Mutating a nanobody against kinesin light chain

Our target was a kinesin light chain from Sordariomycetes fungi, possibly just one domain of the protein.

Target sequence: MGDYLKAEGLMQRAVRIRIKVLGHEHHDTLTSMNNLALTYRNQGRWKEAEKLQVQVMETRRSVLGEEHPSTLASMDNLAFIWKDQKRWDDVTQLLQDCARRRKKVLGINHPDAVASASALLKWKLDFT

The site was mostly helical. It had a hydrophobic patch of Met57, Leu78, Trp82 and Leu94, bordered by charged residues including Lys47, Lys51, Glu58, Arg61, Asp90 and Asp97. Our binder was a 112-residue nanobody that reached this surface with all three binding loops, CDR1, CDR2 and CDR3.

Starting sequence: EVQLVESGGGLVQAGGSLRLSCVASGISIRFRTLAWYRQPPGNERDWVATIRYGGTDYADSVKGRFTVSRDNAKNTLYLQMNSLEPEDTATYYCWDELTDIWGQGTLVTVSS

Predicted complex (target, then binder):
Amino acid sequence: MGDYLKAEGLMQRAVRIRIKVLGHEHHDTLTSMNNLALTYRNQGRWKEAEKLQVQVMETRRSVLGEEHPSTLASMDNLAFIWKDQKRWDDVTQLLQDCARRRKKVLGINHPDAVASASALLKWKLDFT
Amino acid sequence: EVQLVESGGGLVQAGGSLRLSCVASGISIRFRTLAWYRQPPGNERDWVATIRYGGTDYADSVKGRFTVSRDNAKNTLYLQMNSLEPEDTATYYCWDELTDIWGQGTLVTVSS
Repeated sequence: MGDYLKAEGLMQRAVRIRIKVLGHEHHDTLTSMNNLALTYRNQGRWKEAEKLQVQVMETRRSVLGEEHPSTLASMDNLAFIWKDQKRWDDVTQLLQDCARRRKKVLGINHPDAVASASALLKWKLDFT
Repeated sequence: EVQLVESGGGLVQAGGSLRLSCVASGISIRFRTLAWYRQPPGNERDWVATIRYGGTDYADSVKGRFTVSRDNAKNTLYLQMNSLEPEDTATYYCWDELTDIWGQGTLVTVSS
């Protein structure tokens, strides 16, 4: 707990500084926010993690597009946060949407599309 | 800045229908958990319905009569209210779970 609070404080400051210097949409700002969201997730602070991850994902969607690999990676990260919260229906729907978009962009035989489809199938078998 | 603005309230006779809207700004509603609550005159705020990315849930008192939905392109949450009863009279609020922000409310009055 003490080490996480110290690291969290430094990460929070890094995010604030990067927003001021680089802006909300800069890739370094978004990376810092993503790292802070991971820290909150590891601490069990789901709502705070979710708030940052949704902001990162929506910004990437706006700047890079809904089907950009970075946007889709952000959706995967959100699925993990929702999984930690035991929001099974939300996770299922998000994984379905990710798999569909990767298949559309990369093609059904692309390794990342295959991996997404496989992960979705495993998820459904484990939790249905 | 996050804002939620409800509209569509009014006076309606029992058995009638009404559709409420909640327009969001400062956030995208696509990945959010959003809810409708209502506050009958002189009473506490009661949960009505929730919409999540993966589904919807309803209070027993409105199940089968009310439908919550969203239009991501318009960034708008809806509550379709059918078969209205006098006990549905309340100020209706939309709520964003992630920010804990409420709208100002829209009054629905159901006359017998």

Numbering runs sequentially along each chain, without an antibody scheme. A script chose the mutations, and each design was built on the running best and compared with it. All the structures and outcomes you will meet came from computation, and none was measured.

1. We began with D57E in CDR2 and E97K in CDR3, and the pair was flagged for a large predicted loss of affinity. The binder's Asp57 had made no steady contact, while its Glu97 backbone had hydrogen-bonded to the target's Lys47. Afterwards, no reliable pose emerged. Placing a positive charge near that lysine may have been the trouble, but the mutations were never separated.

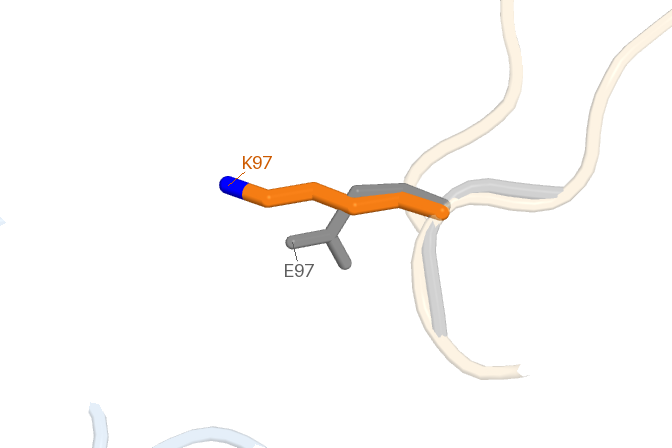
E97K is laid onto the earlier design's pose, with the old side chain gray and the new one orange; target residues, blue in these close-ups, are too distant to be drawn here. These views use one predicted model apiece and draw its polar contacts as dashes; the discussion ignores those that don't recur across predictions.

2. With R30I and F31Y engineered into CDR1, the target was predicted to find a tighter partner. The binder's Arg30 had formed a salt bridge with the target's Glu66 but sat near the like charge of Arg61, whereas isoleucine simply rested against Arg61. The binder's Phe31 had touched the target's Met57, Glu58, Leu78 and Trp82; tyrosine settled against Met57, Leu78 and Leu94. Relieved repulsion and a reseated ring could each have helped. Both mutations entered the running best.

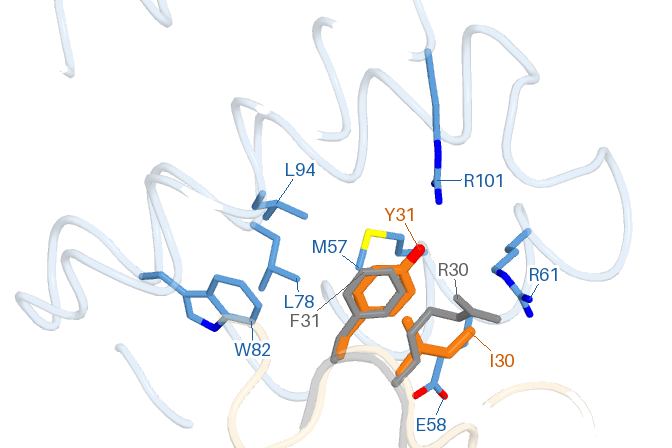
R30I and F31Y are shown with target residues including Met57, Glu58, Arg61, Leu78, Trp82 and Leu94.

3. In this binder, L98V in CDR3 sharply reduced predicted binding. Leucine had lain across the target's Glu50, Lys51 and Val54, but valine reached only Lys51. The binder's Tyr31 also lost the target's Leu78. Valine is just one carbon shorter, yet that reach seemed to matter.

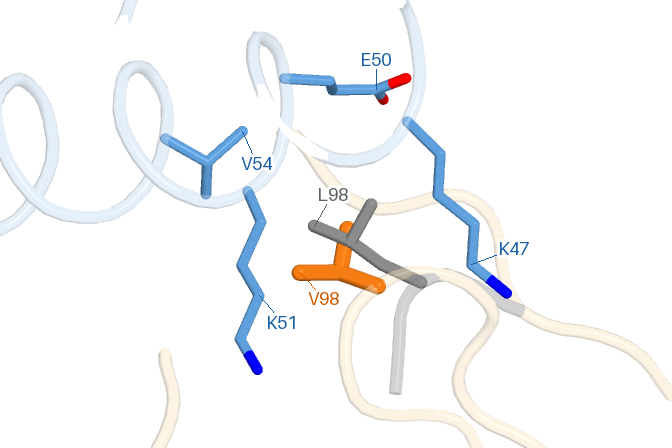
L98V is shown with the target's Lys47, Glu50, Lys51 and Val54.

4. Next came S28N in CDR1 with L98P in CDR3, which greatly weakened modelled binding. The binder's Ser28 had rested on the target's Glu58, and its Leu98 on Glu50, Lys51 and Val54. The variant could not be placed with confidence. Proline lacks leucine's reach and constrains the backbone, making it a plausible culprit, though asparagine may have contributed.

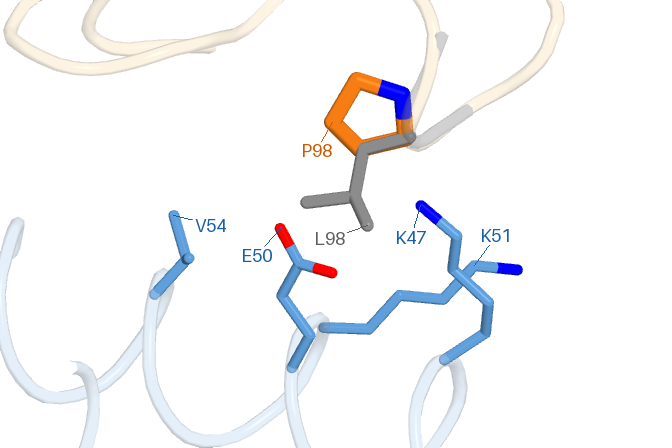
L98P is laid onto the earlier design's pose beside the target's Lys47, Glu50, Lys51 and Val54.

5. Against the target, the R52G variant was predicted to perform far worse than the running best. The binder's Arg52, in CDR2, had formed a salt bridge with the target's Asp90, and with glycine there was no dependable pose. Glycine removes the charge, but it also removes the whole side chain and frees the backbone. This design alone could not tell us which mattered.

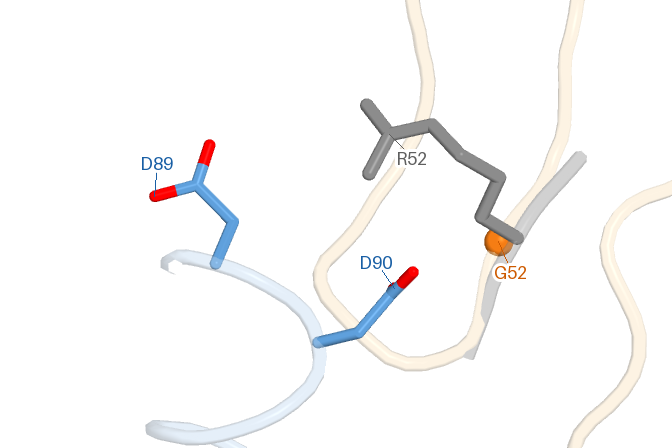
R52G is shown with the target's Asp89 and Asp90.

6. G54A, also in CDR2, was flagged for a predicted gain in affinity. Glycine had offered only a backbone hydrogen bond to the target's Asp90. Alanine kept that bond and nestled against Asp89, Asp90 and Gln93, although the binder's Tyr53 lost its packing against the target's Asp97. The added methyl group probably filled a small gap and may have steadied the loop. Ala54 was carried forward.

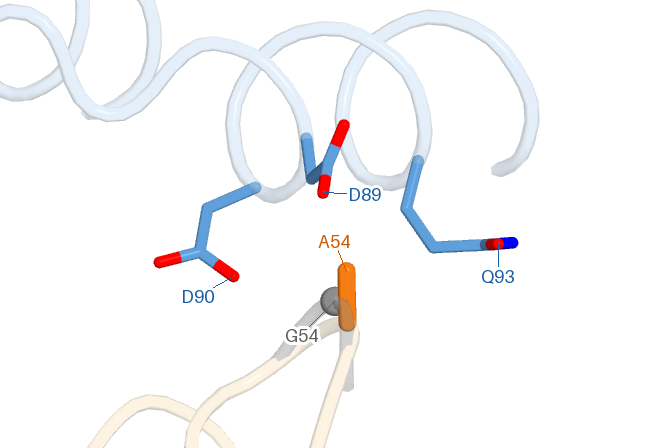
G54A is shown with the target's Asp89, Asp90 and Gln93.

7. Putting T99D into CDR3 gave the target what was predicted to be a tighter partner. Threonine had made no lasting contact, and aspartate only grazed the target's Lys51. So faint a contact explains little, but opposite charges can attract without forming a salt bridge, and that may have happened here. Asp99 joined the running best.

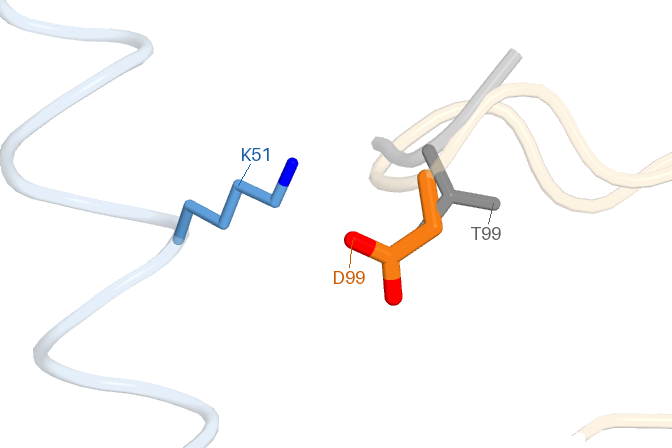
T99D is shown with the target's Lys51.

8. In this binder, L98K reduced predicted binding. Like leucine, lysine at this CDR3 position reached the target's Lys51 and Val54, but it traded Glu50 for Gln55. Elsewhere, the binder's Arg52 came near the target's Arg87, and its Glu97 near the target's Glu50, both like-charge pairings. Length was apparently not enough, and a positive charge beside the target's Lys51 may have been unwelcome.

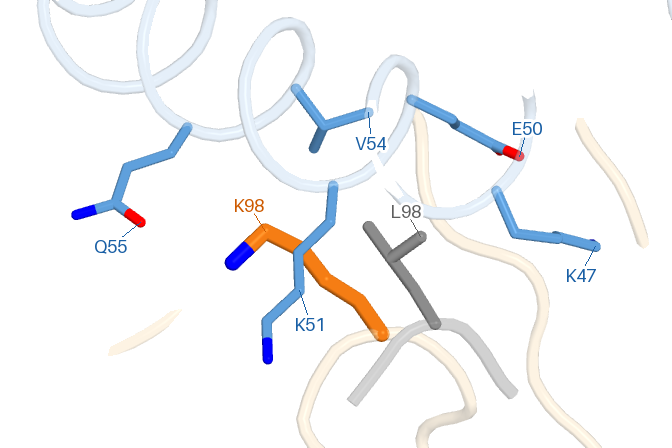
L98K is shown with the target's Lys47, Glu50, Lys51, Val54 and Gln55.

9. T33R in CDR1, together with Y53F in CDR2, weakened modelled binding. The binder's Thr33 had just brushed the target's Arg87, and arginine brought a like charge close to it. Phenylalanine kept tyrosine's packing on the target's Trp82, Asp90, Gln93 and Leu94, but lost the hydrogen bonds to Asp97 and Asp90. A salt bridge from the binder's Glu97 to the target's Lys47 also disappeared. Either mutation could have been responsible.

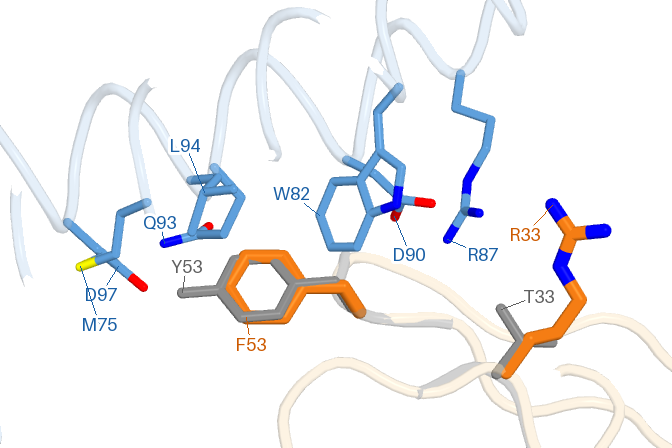
T33R and Y53F are shown with target residues including Trp82, Arg87, Asp90, Gln93, Leu94 and Asp97.

10. The R52M variant was predicted to perform on par with the running best, which stayed in place. Methionine gave up the salt bridge from CDR2 to the target's Asp90 and hardly touched that residue. Now think back to glycine: the charge looked dispensable, while having a substantial side chain seemed to matter, perhaps to support the loop.

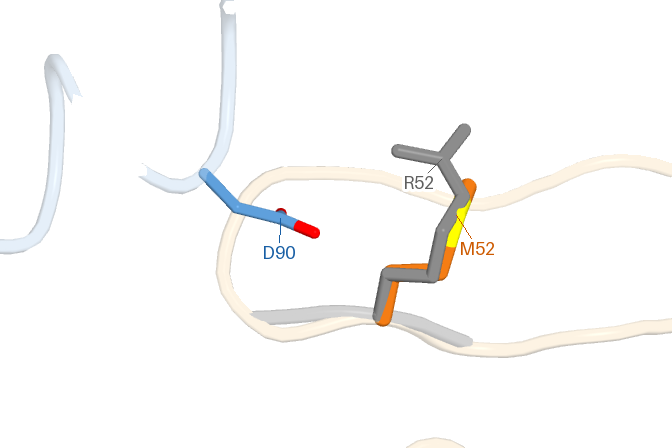
R52M is shown with the target's Asp90.

11. Y31R in CDR1 with R52P in CDR2 was flagged for a large predicted loss of affinity. The binder's Tyr31 had sat on the target's Met57, Leu78 and Leu94, and its Arg52 had paired with the target's Asp90. No convincing pose remained. A charge in a hydrophobic patch is usually costly, and proline can distort a loop, so there were two reasonable suspects.

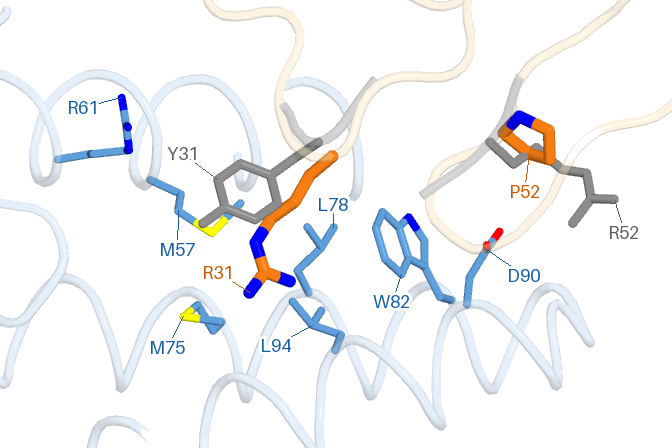
Y31R and R52P are laid onto the earlier design's pose with target residues including Met57, Leu78, Trp82, Asp90 and Leu94.

12. With Y53L in CDR2, the target was expected to find a looser partner. Leucine still touched the target's Trp82, Gln93 and Leu94, but lost tyrosine's contacts with Asp90 and Asp97, hydrogen bonds included. The binder's Tyr31 and Ala54 also lost some packing. Hydrophobic bulk apparently did only part of tyrosine's job.

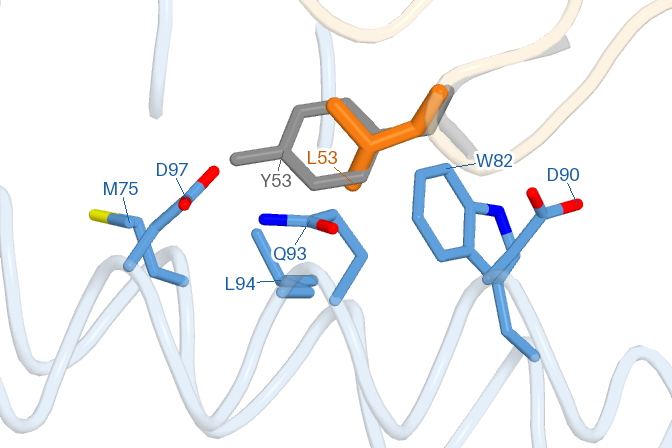
Y53L is shown with target residues including Trp82, Asp90, Gln93, Leu94 and Asp97.

13. Together, I30R and R32G in CDR1 reduced predicted binding. The binder's Arg32 had lain against the target's Val54 and formed a salt bridge with Glu58; glycine did neither. The restored Arg30 took over the bridge to Glu58 but, unlike isoleucine, brought a like charge near the target's Arg61. The binder's Leu98 also slipped off the target's Val54. Renewed repulsion and lost packing were both plausible causes.

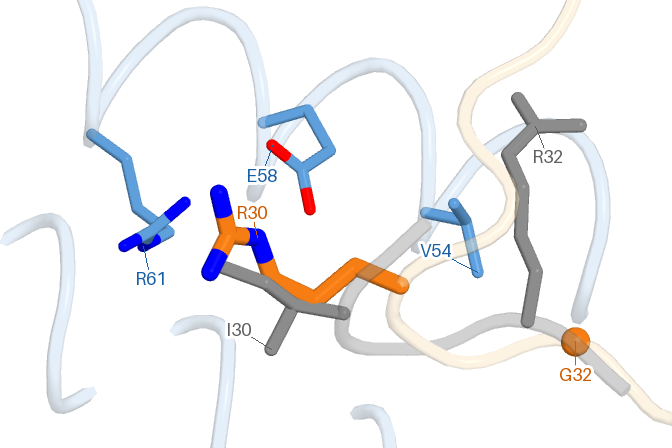
I30R and R32G are shown with the target's Val54, Glu58 and Arg61.

14. Y53W in CDR2 greatly weakened modelled binding. Tryptophan covered the target's Trp82, Asp90, Gln93, Leu94 and Asp97, so the packing looked generous. But tyrosine's hydrogen bonds to Asp90 and Asp97 were gone, and the binder's Tyr31 lost the target's Leu94. The larger ring may have crowded the patch the two binder residues shared.

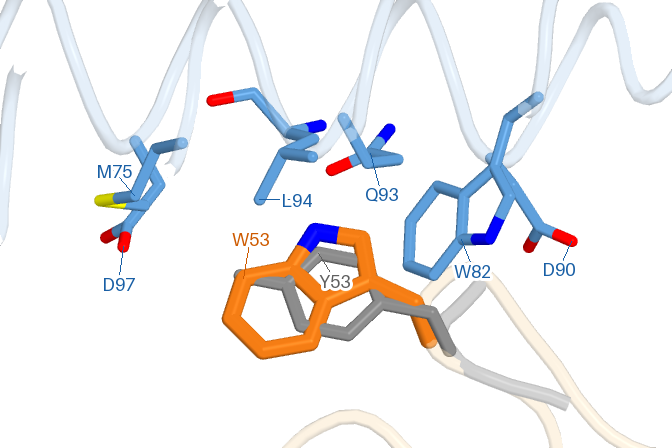
Y53W is shown with target residues including Trp82, Asp90, Gln93, Leu94 and Asp97.

15. Against the target, the Y53R variant was predicted to fare far worse than the running best. Arginine formed a salt bridge from CDR2 to the target's Asp97 and a hydrogen bond to Gln93, which sounds attractive. However, it lost tyrosine's packing on Leu94 and the backbone bond to Asp90. New polar contacts seemingly could not replace a ring that fitted the hydrophobic surface.

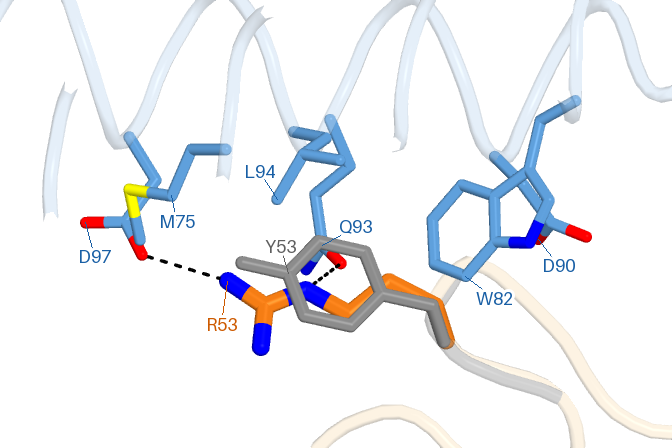
Y53R is shown with target residues including Trp82, Asp90, Gln93, Leu94 and Asp97.

16. D99Q in CDR3 was flagged for a predicted loss of affinity. Glutamine skimmed the target's Lys51 just as aspartate had, so the contacts did not explain the difference. Still, aspartate had now outperformed both neutral threonine and neutral glutamine, which suggested that its negative charge was useful.

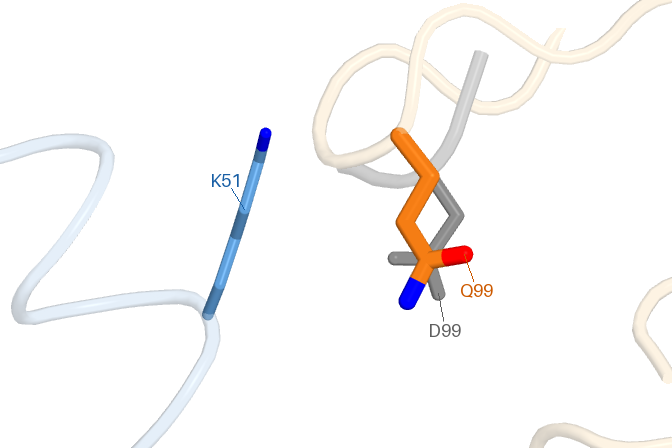
D99Q is shown with the target's Lys51.

17. With R52Y in CDR2, the target was predicted to find an essentially unchanged partner, and we kept arginine. Tyrosine made only glancing contact with the target's Asp90 in place of the salt bridge, and the binder's Ala54 lost its packing there. As with methionine, a large neutral side chain appeared to be sufficient.

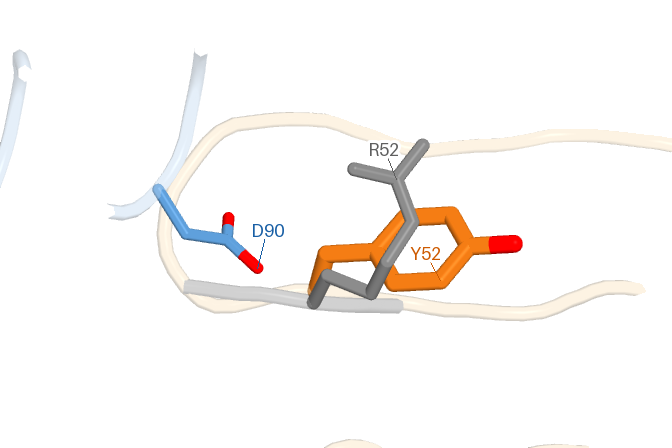
R52Y is shown with the target's Asp90.

18. Y31H in CDR1 with D99G in CDR3 reduced predicted binding. Histidine kept the target's Met57 and Leu78, exchanged Leu94 for Trp82, and hydrogen-bonded to Glu58. Glycine lost aspartate's light touch on the target's Lys51. Removing that negative charge could account for the result, so we could not judge the smaller, more polar ring by itself.

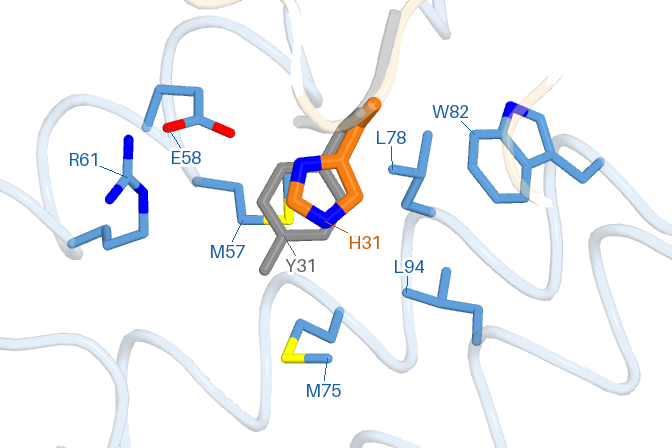
Y31H is shown with target residues including Met57, Glu58, Leu78, Trp82 and Leu94.

The overall best was design 7, carrying R30I, F31Y, G54A and T99D. It was predicted to bind far better than the starting nanobody, and its interface was modelled with confidence.

Final sequence: EVQLVESGGGLVQAGGSLRLSCVASGISIIYRTLAWYRQPPGNERDWVATIRYAGTDYADSVKGRFTVSRDNAKNTLYLQMNSLEPEDTATYYCWDELDDIWGQGTLVTVSS

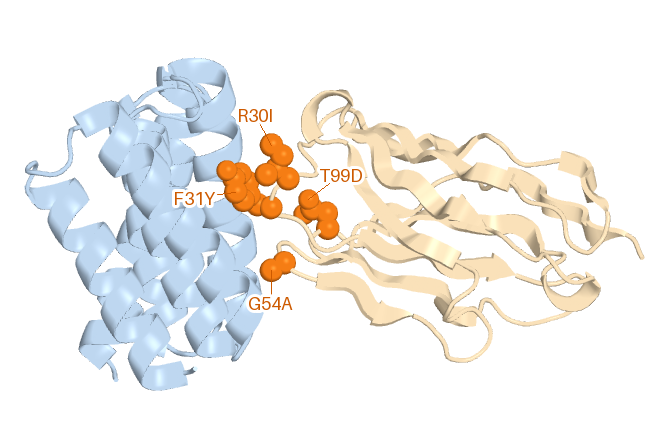
The final complex is shown with the target pale blue, the binder pale orange and the side chains that differ from the start as orange spheres.

So what did this target want? The predictions favored tyrosines at binder positions 31 and 53, covering its hydrophobic patch. The evidence was clearest at 53, where tyrosine combined packing with a hydrogen bond to the target's Asp97. They also favored leucine at 98, spanning the target's Glu50, Lys51 and Val54, alanine at 54 against its Asp90, and a negative charge at 99 near its Lys51. Position 52 accepted arginine, methionine or tyrosine. The best design also had isoleucine at 30, with binder Arg32 and Glu97 bridging to the target's Glu58 and Lys47, though none of these was tested alone.

The predictions argued against glycine at 52, against leucine, tryptophan or arginine at 53, and against valine or lysine at 98. More tentatively, since the evidence came mostly from paired mutations, they discouraged prolines at 52 and 98 and positive charges beside the target's own lysines and arginines.